# Fitting a minibinder to a GIY-YIG domain

How can a small protein cover exposed hydrocarbon while also accommodating the charges and backbone groups around it? This site on a bacterial GIY-YIG domain-containing protein poses that problem: leucines and threonines lie along a helical surface, with several glutamates, an arginine and the end of the chain nearby. All structures and binding effects described here are computed, and none has been measured.

Target sequence: MNETNTSLYFVYILKCADGTYYTGTTNNLTARVEAHNTKDTAAKYTKARRPVHLVYQEEASTKGAALSREYEIKQLTRAEKETLIATLSI

Starting binder, 64 residues: QSERQRRRRELRRERRMLILYMARTMRFIKEAIAKGKSKRLIRALMRPYEVLKRRLKRVLAQLQ

The two are predicted to dock like this:
Amino acid sequence: MNETNTSLYFVYILKCADGTYYTGTTNNLTARVEAHNTKDTAAKYTKARRPVHLVYQEEASTKGAALSREYEIKQLTRAEKETLIATLSI
Amino acid sequence: QSERQRRRRELRRERRMLILYMARTMRFIKEAIAKGKSKRLIRALMRPYEVLKRRLKRVLAQLQ
């Protein structure tokens, strides 16, 4: 895996059926959200709480930047995540 | 020629959208500061502002 590549990476937040949030990273956001709802290989957390839907996304220039941002978002409280989500309502 | 005009109209719409979202994000940042919210949250809110700013720079460059 190269330090730089031409692919965009995304950091995203899903809202789960029970109202909780899941944070992740991917280089193909549409496919990843579909996988969370449909695939056995999706994360255990979201499989148990389907359906899930995208409530936040942001671009990251590298995979390392995306992983660092994912960690930062995971440290936020629920209320803090909701504030972040509200800035970029899709 | 009309393709160029269509592209420029799309870029101008994107510019307007980016400016509106940047203003909204800055209002969230200012409100969080005023309410004494955590530094963690304020740092987290700065990232979407910077992403929008970078995108706006690219759009402005294409509109030259």

The binder meets the target with two helices. The first sets T25 and F28 against target T87, while the second lays L41, A44, L45, P48 and L52 along target L76, T83, L84 and L88. Binder S38, in the connecting loop, and nearby R40 both engage target E80. Each trial alters the template, meaning the best design so far, and is compared with it. Changed positions are always the binder's.

## The second helix and the target's leucines

Trial 1 changes L to Y at position 41 and P to I at position 48, and computed binding goes down sharply. In the template, L41 rests against target E80 and T83, and P48 against target L84. The variant cannot be placed reliably. Both replacements are larger, so crowding is plausible, but neither can be blamed individually.

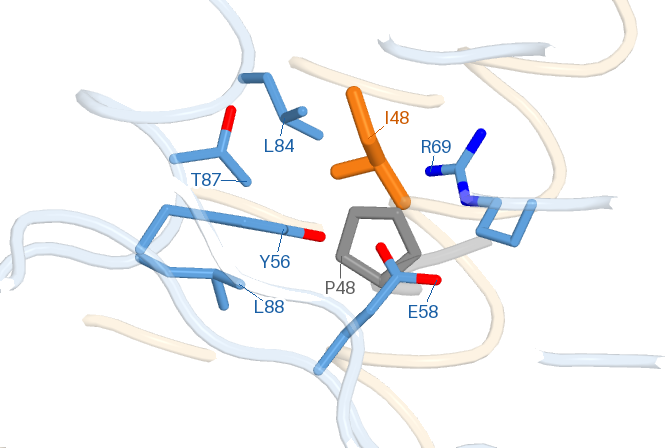
P to I at position 48 near target R69 and L84, with the old side chain gray, the new one orange and target residues blue. Each close-up shows one of several predicted models, with close polar atoms joined by dashes; the text counts only contacts that most of the models share.

Trial 2, R to Q at position 47, is predicted to be harmless but brings no gain. The arginine lies against target R69, putting two positive charges close together. Glutamine keeps the contact without the charge, so the repulsion apparently costs little. The template keeps R47.

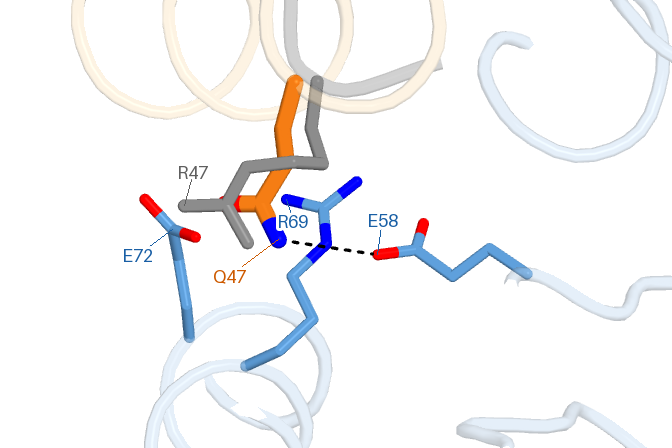
R to Q at position 47, with target E58, R69 and E72.

## The first helix and the target's C-terminal end

In trial 3, F to W at position 28 leaves computed binding about level. Either ring lies against target T83, A86 and T87. Elsewhere, gains such as a hydrogen bond from binder R24 to the target A86 backbone may offset losses such as the bond from binder S38 to target E80. The change is not kept.

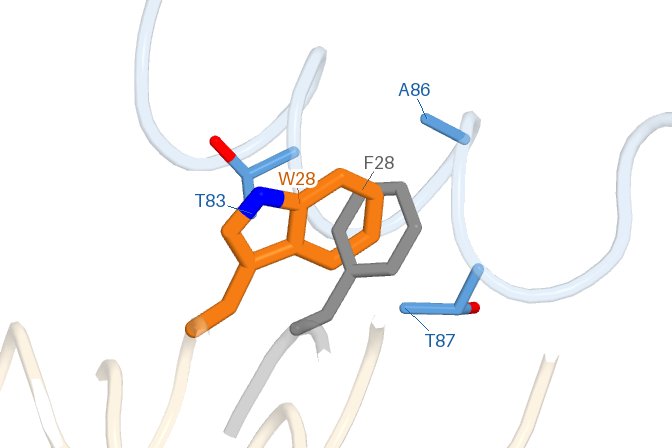
F to W at position 28, with target T83, A86 and T87.

Trial 4 changes R to N at position 24, and the modelled interface improves greatly. The long arginine only grazes target A86, T87 and S89, whereas asparagine hydrogen-bonds to the backbone of T87 and S89. Backbone groups at the end of a helix often lack partners, and a short amide probably supplies one with little loss of flexibility. Binder Y21 also gains contact with target I90, and binder R47 forms a salt bridge with target E72, although P48 leaves target L84. This design becomes the template.

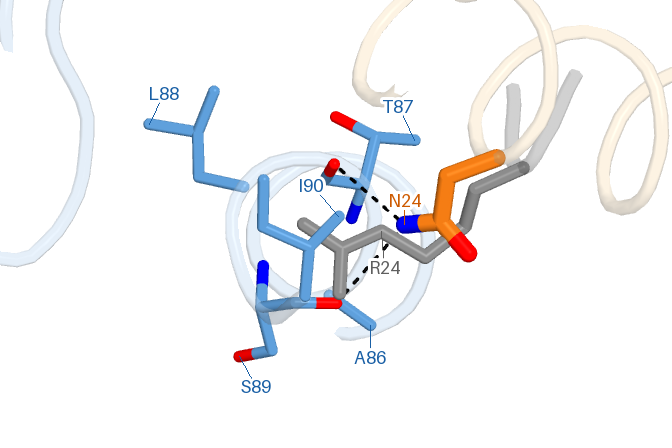
R to N at position 24, beside target residues A86 through I90.

## Both helices and the connecting loop

Trial 5 combines F to T at position 28 with R to L at position 47 and is predicted to be very harmful. It removes the ring covering target A86 and T87 as well as the charge paired with target E72. No dependable pose emerges, and the two losses cannot be weighed separately.

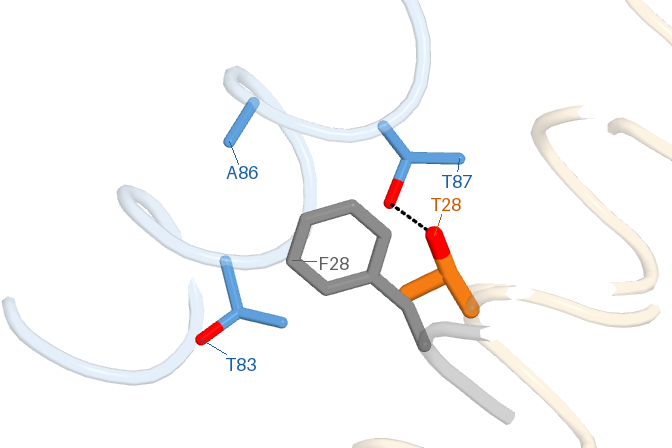
F to T at position 28, with target T83, A86 and T87.

With L to R at position 45 and R to I at position 55, trial 6 sends computed binding far down, leaving the binder's placement uncertain. In the template, L45 sits on target T83 and L84, while R55 merely brushes target E59. Forcing a charge into the nonpolar contact is the likelier cause, though this pair does not isolate it.

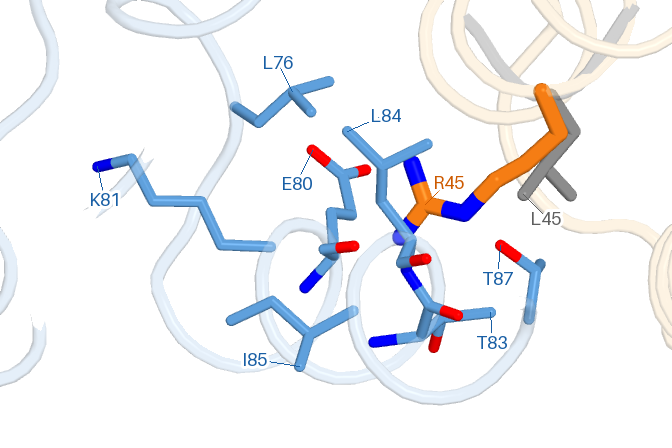
L to R at position 45, laid onto the template's pose near target T83 and L84.

Trial 7 changes S to Y at position 38, and the modelled interface deteriorates badly. Serine's hydroxyl bonds to target E80 from close to the loop backbone. Tyrosine also has a hydroxyl, but presumably holds it too far out, and it scarcely meets E80. Binder R40 loses its packing against target Q75 too.

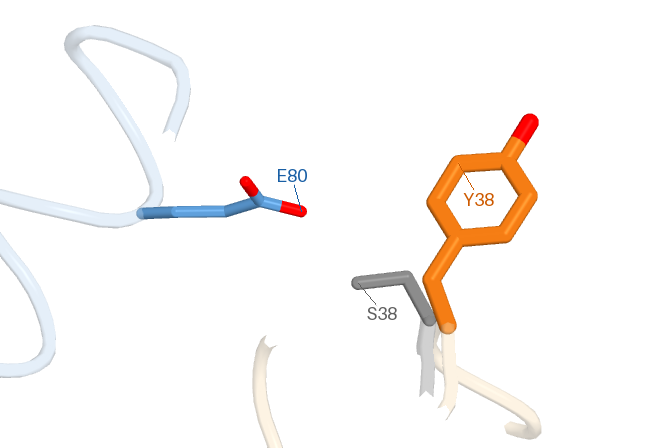
S to Y at position 38, with target E80.

Trial 8, F to K at position 28, is predicted to be strongly harmful. Lysine still touches target T87 but gives up A86, and binder N24 loses its hydrogen bonds to the target backbone. New contacts, including a bond from binder Y21 to the target L88 backbone, do not compensate. A nonpolar side chain here may help hold the neighbouring asparagine in place.

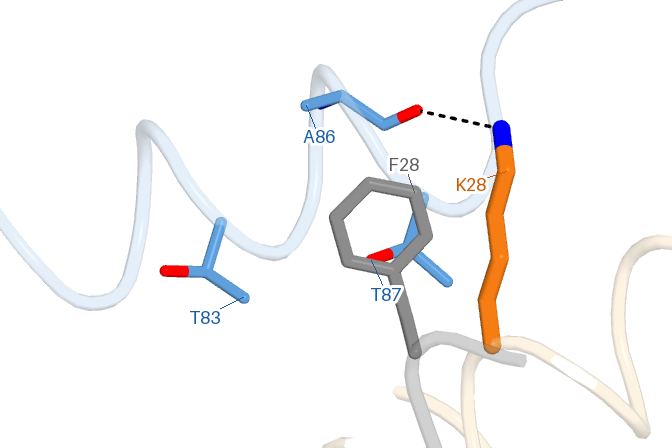
F to K at position 28, with target T83, A86 and T87.

In trial 9, L to S at position 45 lowers computed binding steeply, and the model finds no convincing pose. Serine is probably too short and polar to cover target T83 and L84 as leucine does. Because this change comes alone, it points to L45 itself.

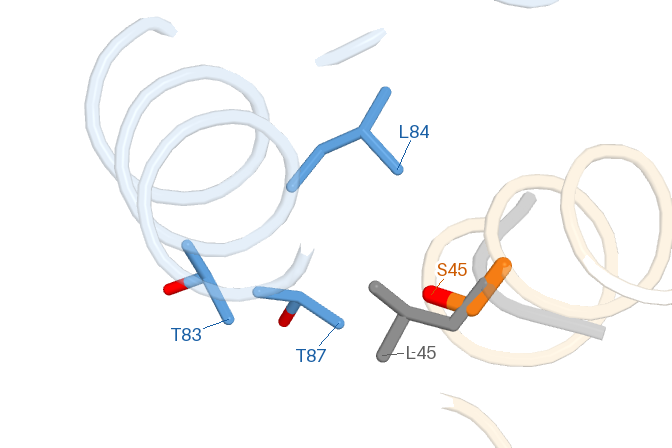
L to S at position 45, with target T83, L84 and T87.

Trial 10 changes R to W at position 40, and the modelled interface deteriorates severely. Arginine does two jobs, lying along target Q75 and L76 and forming a salt bridge with target E80. Tryptophan, despite its size, keeps only a glancing contact with L76.

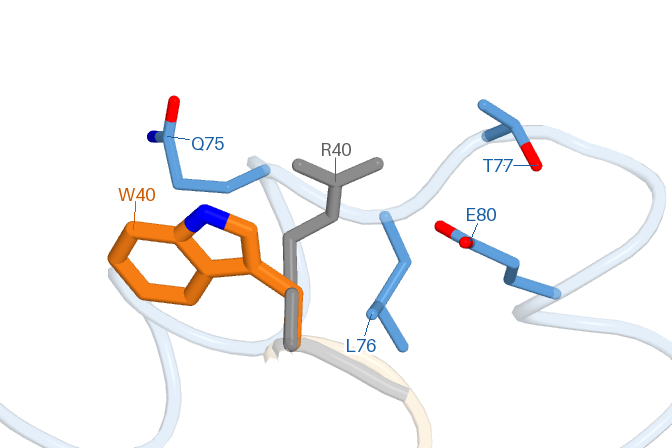
R to W at position 40, with target Q75, L76 and E80.

Trial 11 pairs N to Q at position 24 with F to M at position 28, and computed binding falls a long way. Both changes look mild, yet the variant has no trustworthy pose. Glutamine's extra carbon may carry the amide past the backbone of target T87 and S89, or flexible methionine may cover target A86 and T87 poorly. Either or both could be responsible.

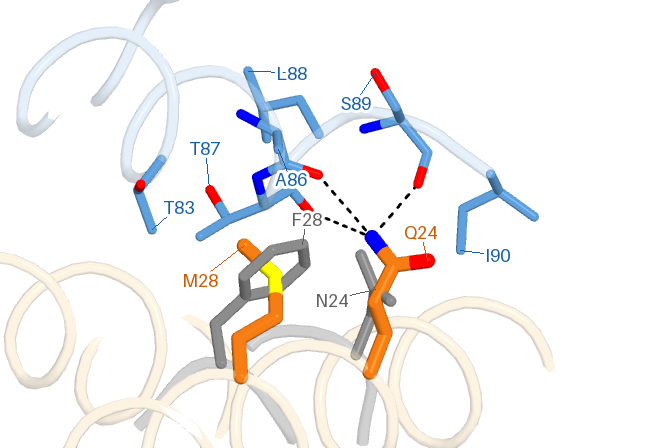
N to Q at position 24 and F to M at position 28, with target A86, T87 and S89.

Trial 12, R to H at position 40, is predicted to be harmful. Histidine is shorter and mostly uncharged; it loses the salt bridge to target E80 and the contact with Q75, and hardly reaches L76. Together with the tryptophan result, this suggests a need for both reach and positive charge. The template is still the design from trial 4.

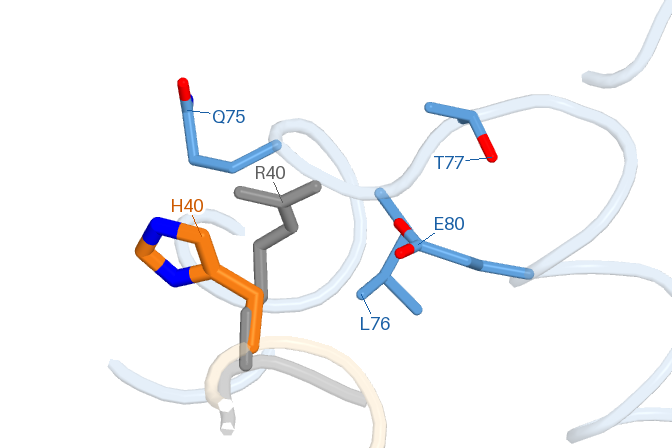
R to H at position 40, with target Q75, L76 and E80.

## The face opposite target A86 to I90

Trial 13 changes F to L at position 28, and computed binding goes up. Leucine covers target A86 and T87 just as phenylalanine does, and binder N24 gains a hydrogen bond to the A86 backbone. A compact, branched side chain may let the asparagine settle more snugly than an aromatic ring allows. L28 joins the template.

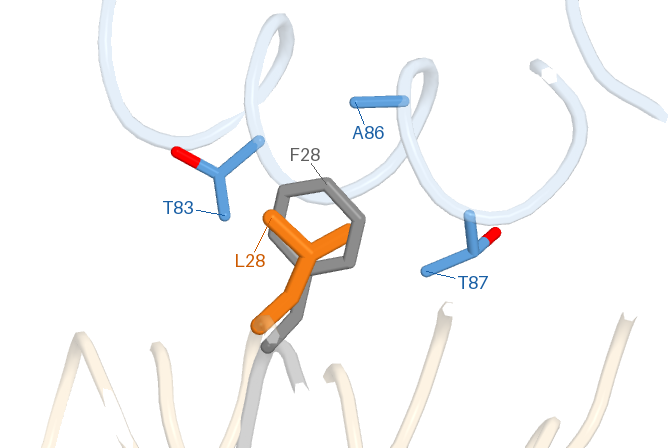
F to L at position 28, with target T83, A86 and T87.

In trial 14, Y to W at position 21 and R to E at position 43 together make the modelled interface deteriorate. Tryptophan retains tyrosine's contacts with target L88 and I90. Binder R43 only skims target E72, and its replacement has no stable partner. These contacts do not explain the decline, although an acid near E72 could be repelled. Neither change is kept.

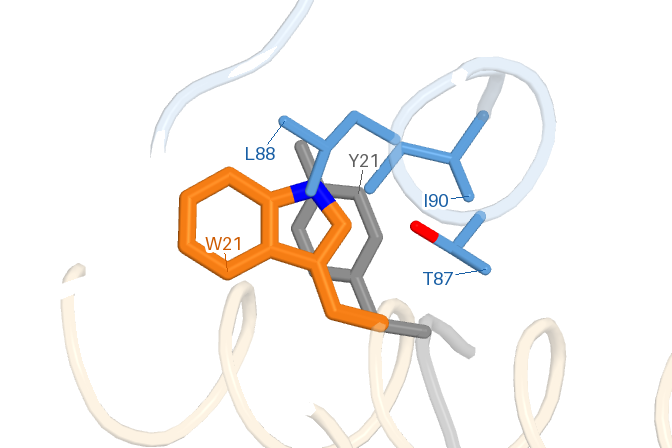
Y to W at position 21, with target T87, L88 and I90.

## The second helix and the target's strand

Trial 15 changes P to G at position 48 and R to S at position 55, and is predicted to be very helpful. Proline makes only faint contact with target Y56, E58, R69 and L84, and glycine does likewise with the first three. Serine hydrogen-bonds to target E59, whereas R55 has no lasting partner. Binder V51 now lies against target E58, and binder R47 shifts its packing from target R69 to E72. Binder E14 also comes near the like-charged target E59.

Removing a mid-helix proline may let the helix settle toward the strand, and the short serine may suit that closer approach. The credit cannot be divided, and both changes enter the template.

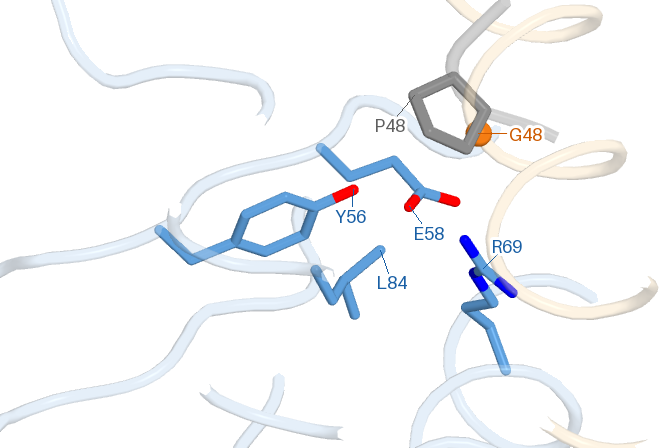
P to G at position 48, with target Y56, E58, R69 and L84.

## The target helix from E80 to T87

Trial 16, L to E at position 45, drives computed binding down heavily and yields no reliable pose. A carboxylate replacing the leucine on target T83 and L84 would probably have to shed water without finding a partner. Positive, neutral polar and negative replacements have now all accompanied large predicted losses here.

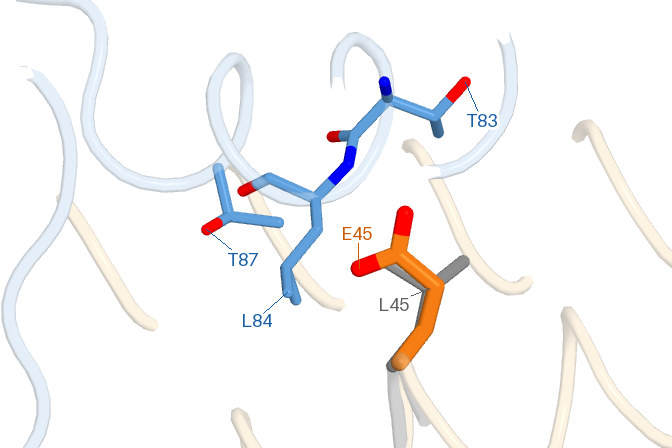
L to E at position 45, laid onto the template's pose near target T83, L84 and T87.

Trial 17 changes T to G at position 25, and the modelled interface fares about the same. Threonine rests on target T87, which glycine hardly touches, so this contact seems to contribute little. The template keeps T25.

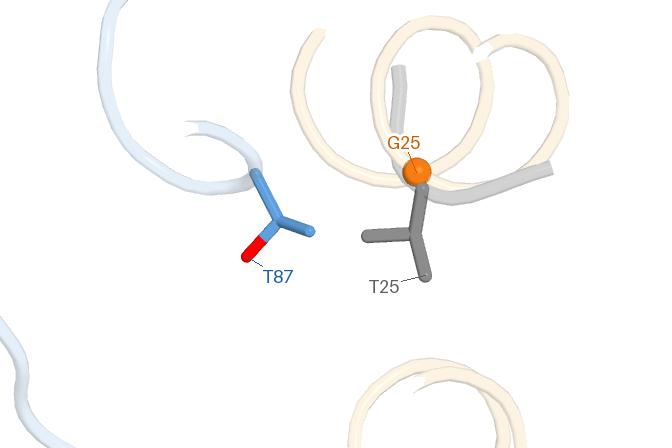
T to G at position 25, with target T87.

In trial 18, L to S at position 41 is predicted to be highly harmful. Leucine fits against target E80 and T83, and with serine the binder has no well-defined placement. The lost hydrocarbon probably leaves a gap beside the polar contacts to E80. L41 stays.

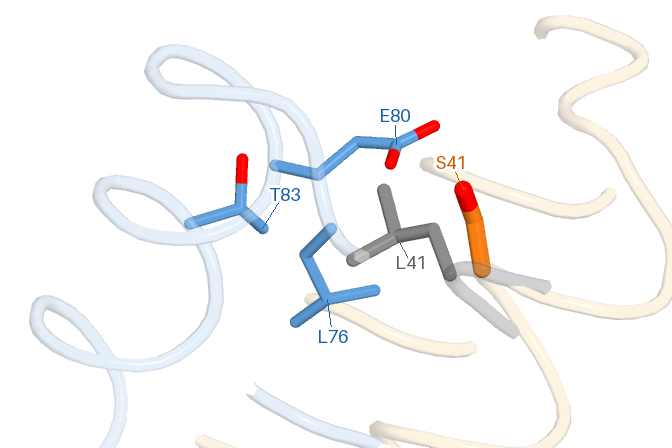
L to S at position 41, laid onto the template's pose near target L76, E80 and T83.

## The whole interface

The best design is the template from trial 15, carrying N24, L28, G48 and S55. Its interface is modelled with confidence, and its computed binding is far better than that of the starting binder.

Final sequence: QSERQRRRRELRRERRMLILYMANTMRLIKEAIAKGKSKRLIRALMRGYEVLKRSLKRVLAQLQ

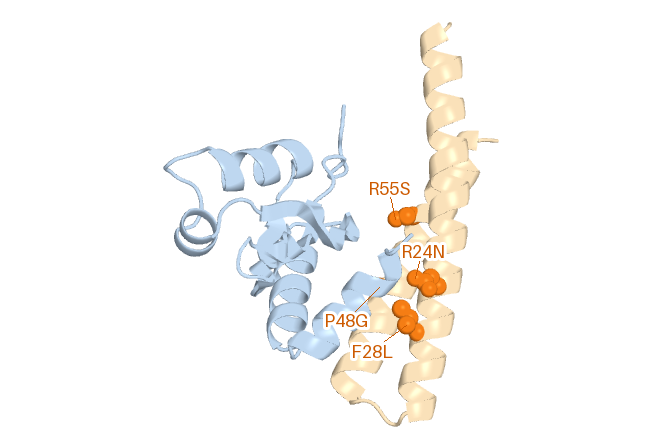
The final complex, with the target pale blue, the binder pale orange and the side chains that differ from the start as orange spheres.

The predictions favor a nonpolar centre, with leucines at binder positions 41 and 45 over target E80, T83 and L84, and another at position 28 over target A86 and T87. Around it, they favor polar side chains of matching length: asparagine at 24 for the target's C-terminal backbone, and serine at 38 and arginine at 40 for target E80. Toward the target strand bearing E58 and E59, glycine at 48 and serine at 55 are favored as a pair. Binder positions 25 and 47 appear more tolerant, at least of glycine and glutamine respectively.

The changes to avoid, by these predictions, are polar or charged residues at 45, serine at 41, lysine at 28, and rings in place of the serine at 38 or the arginine at 40.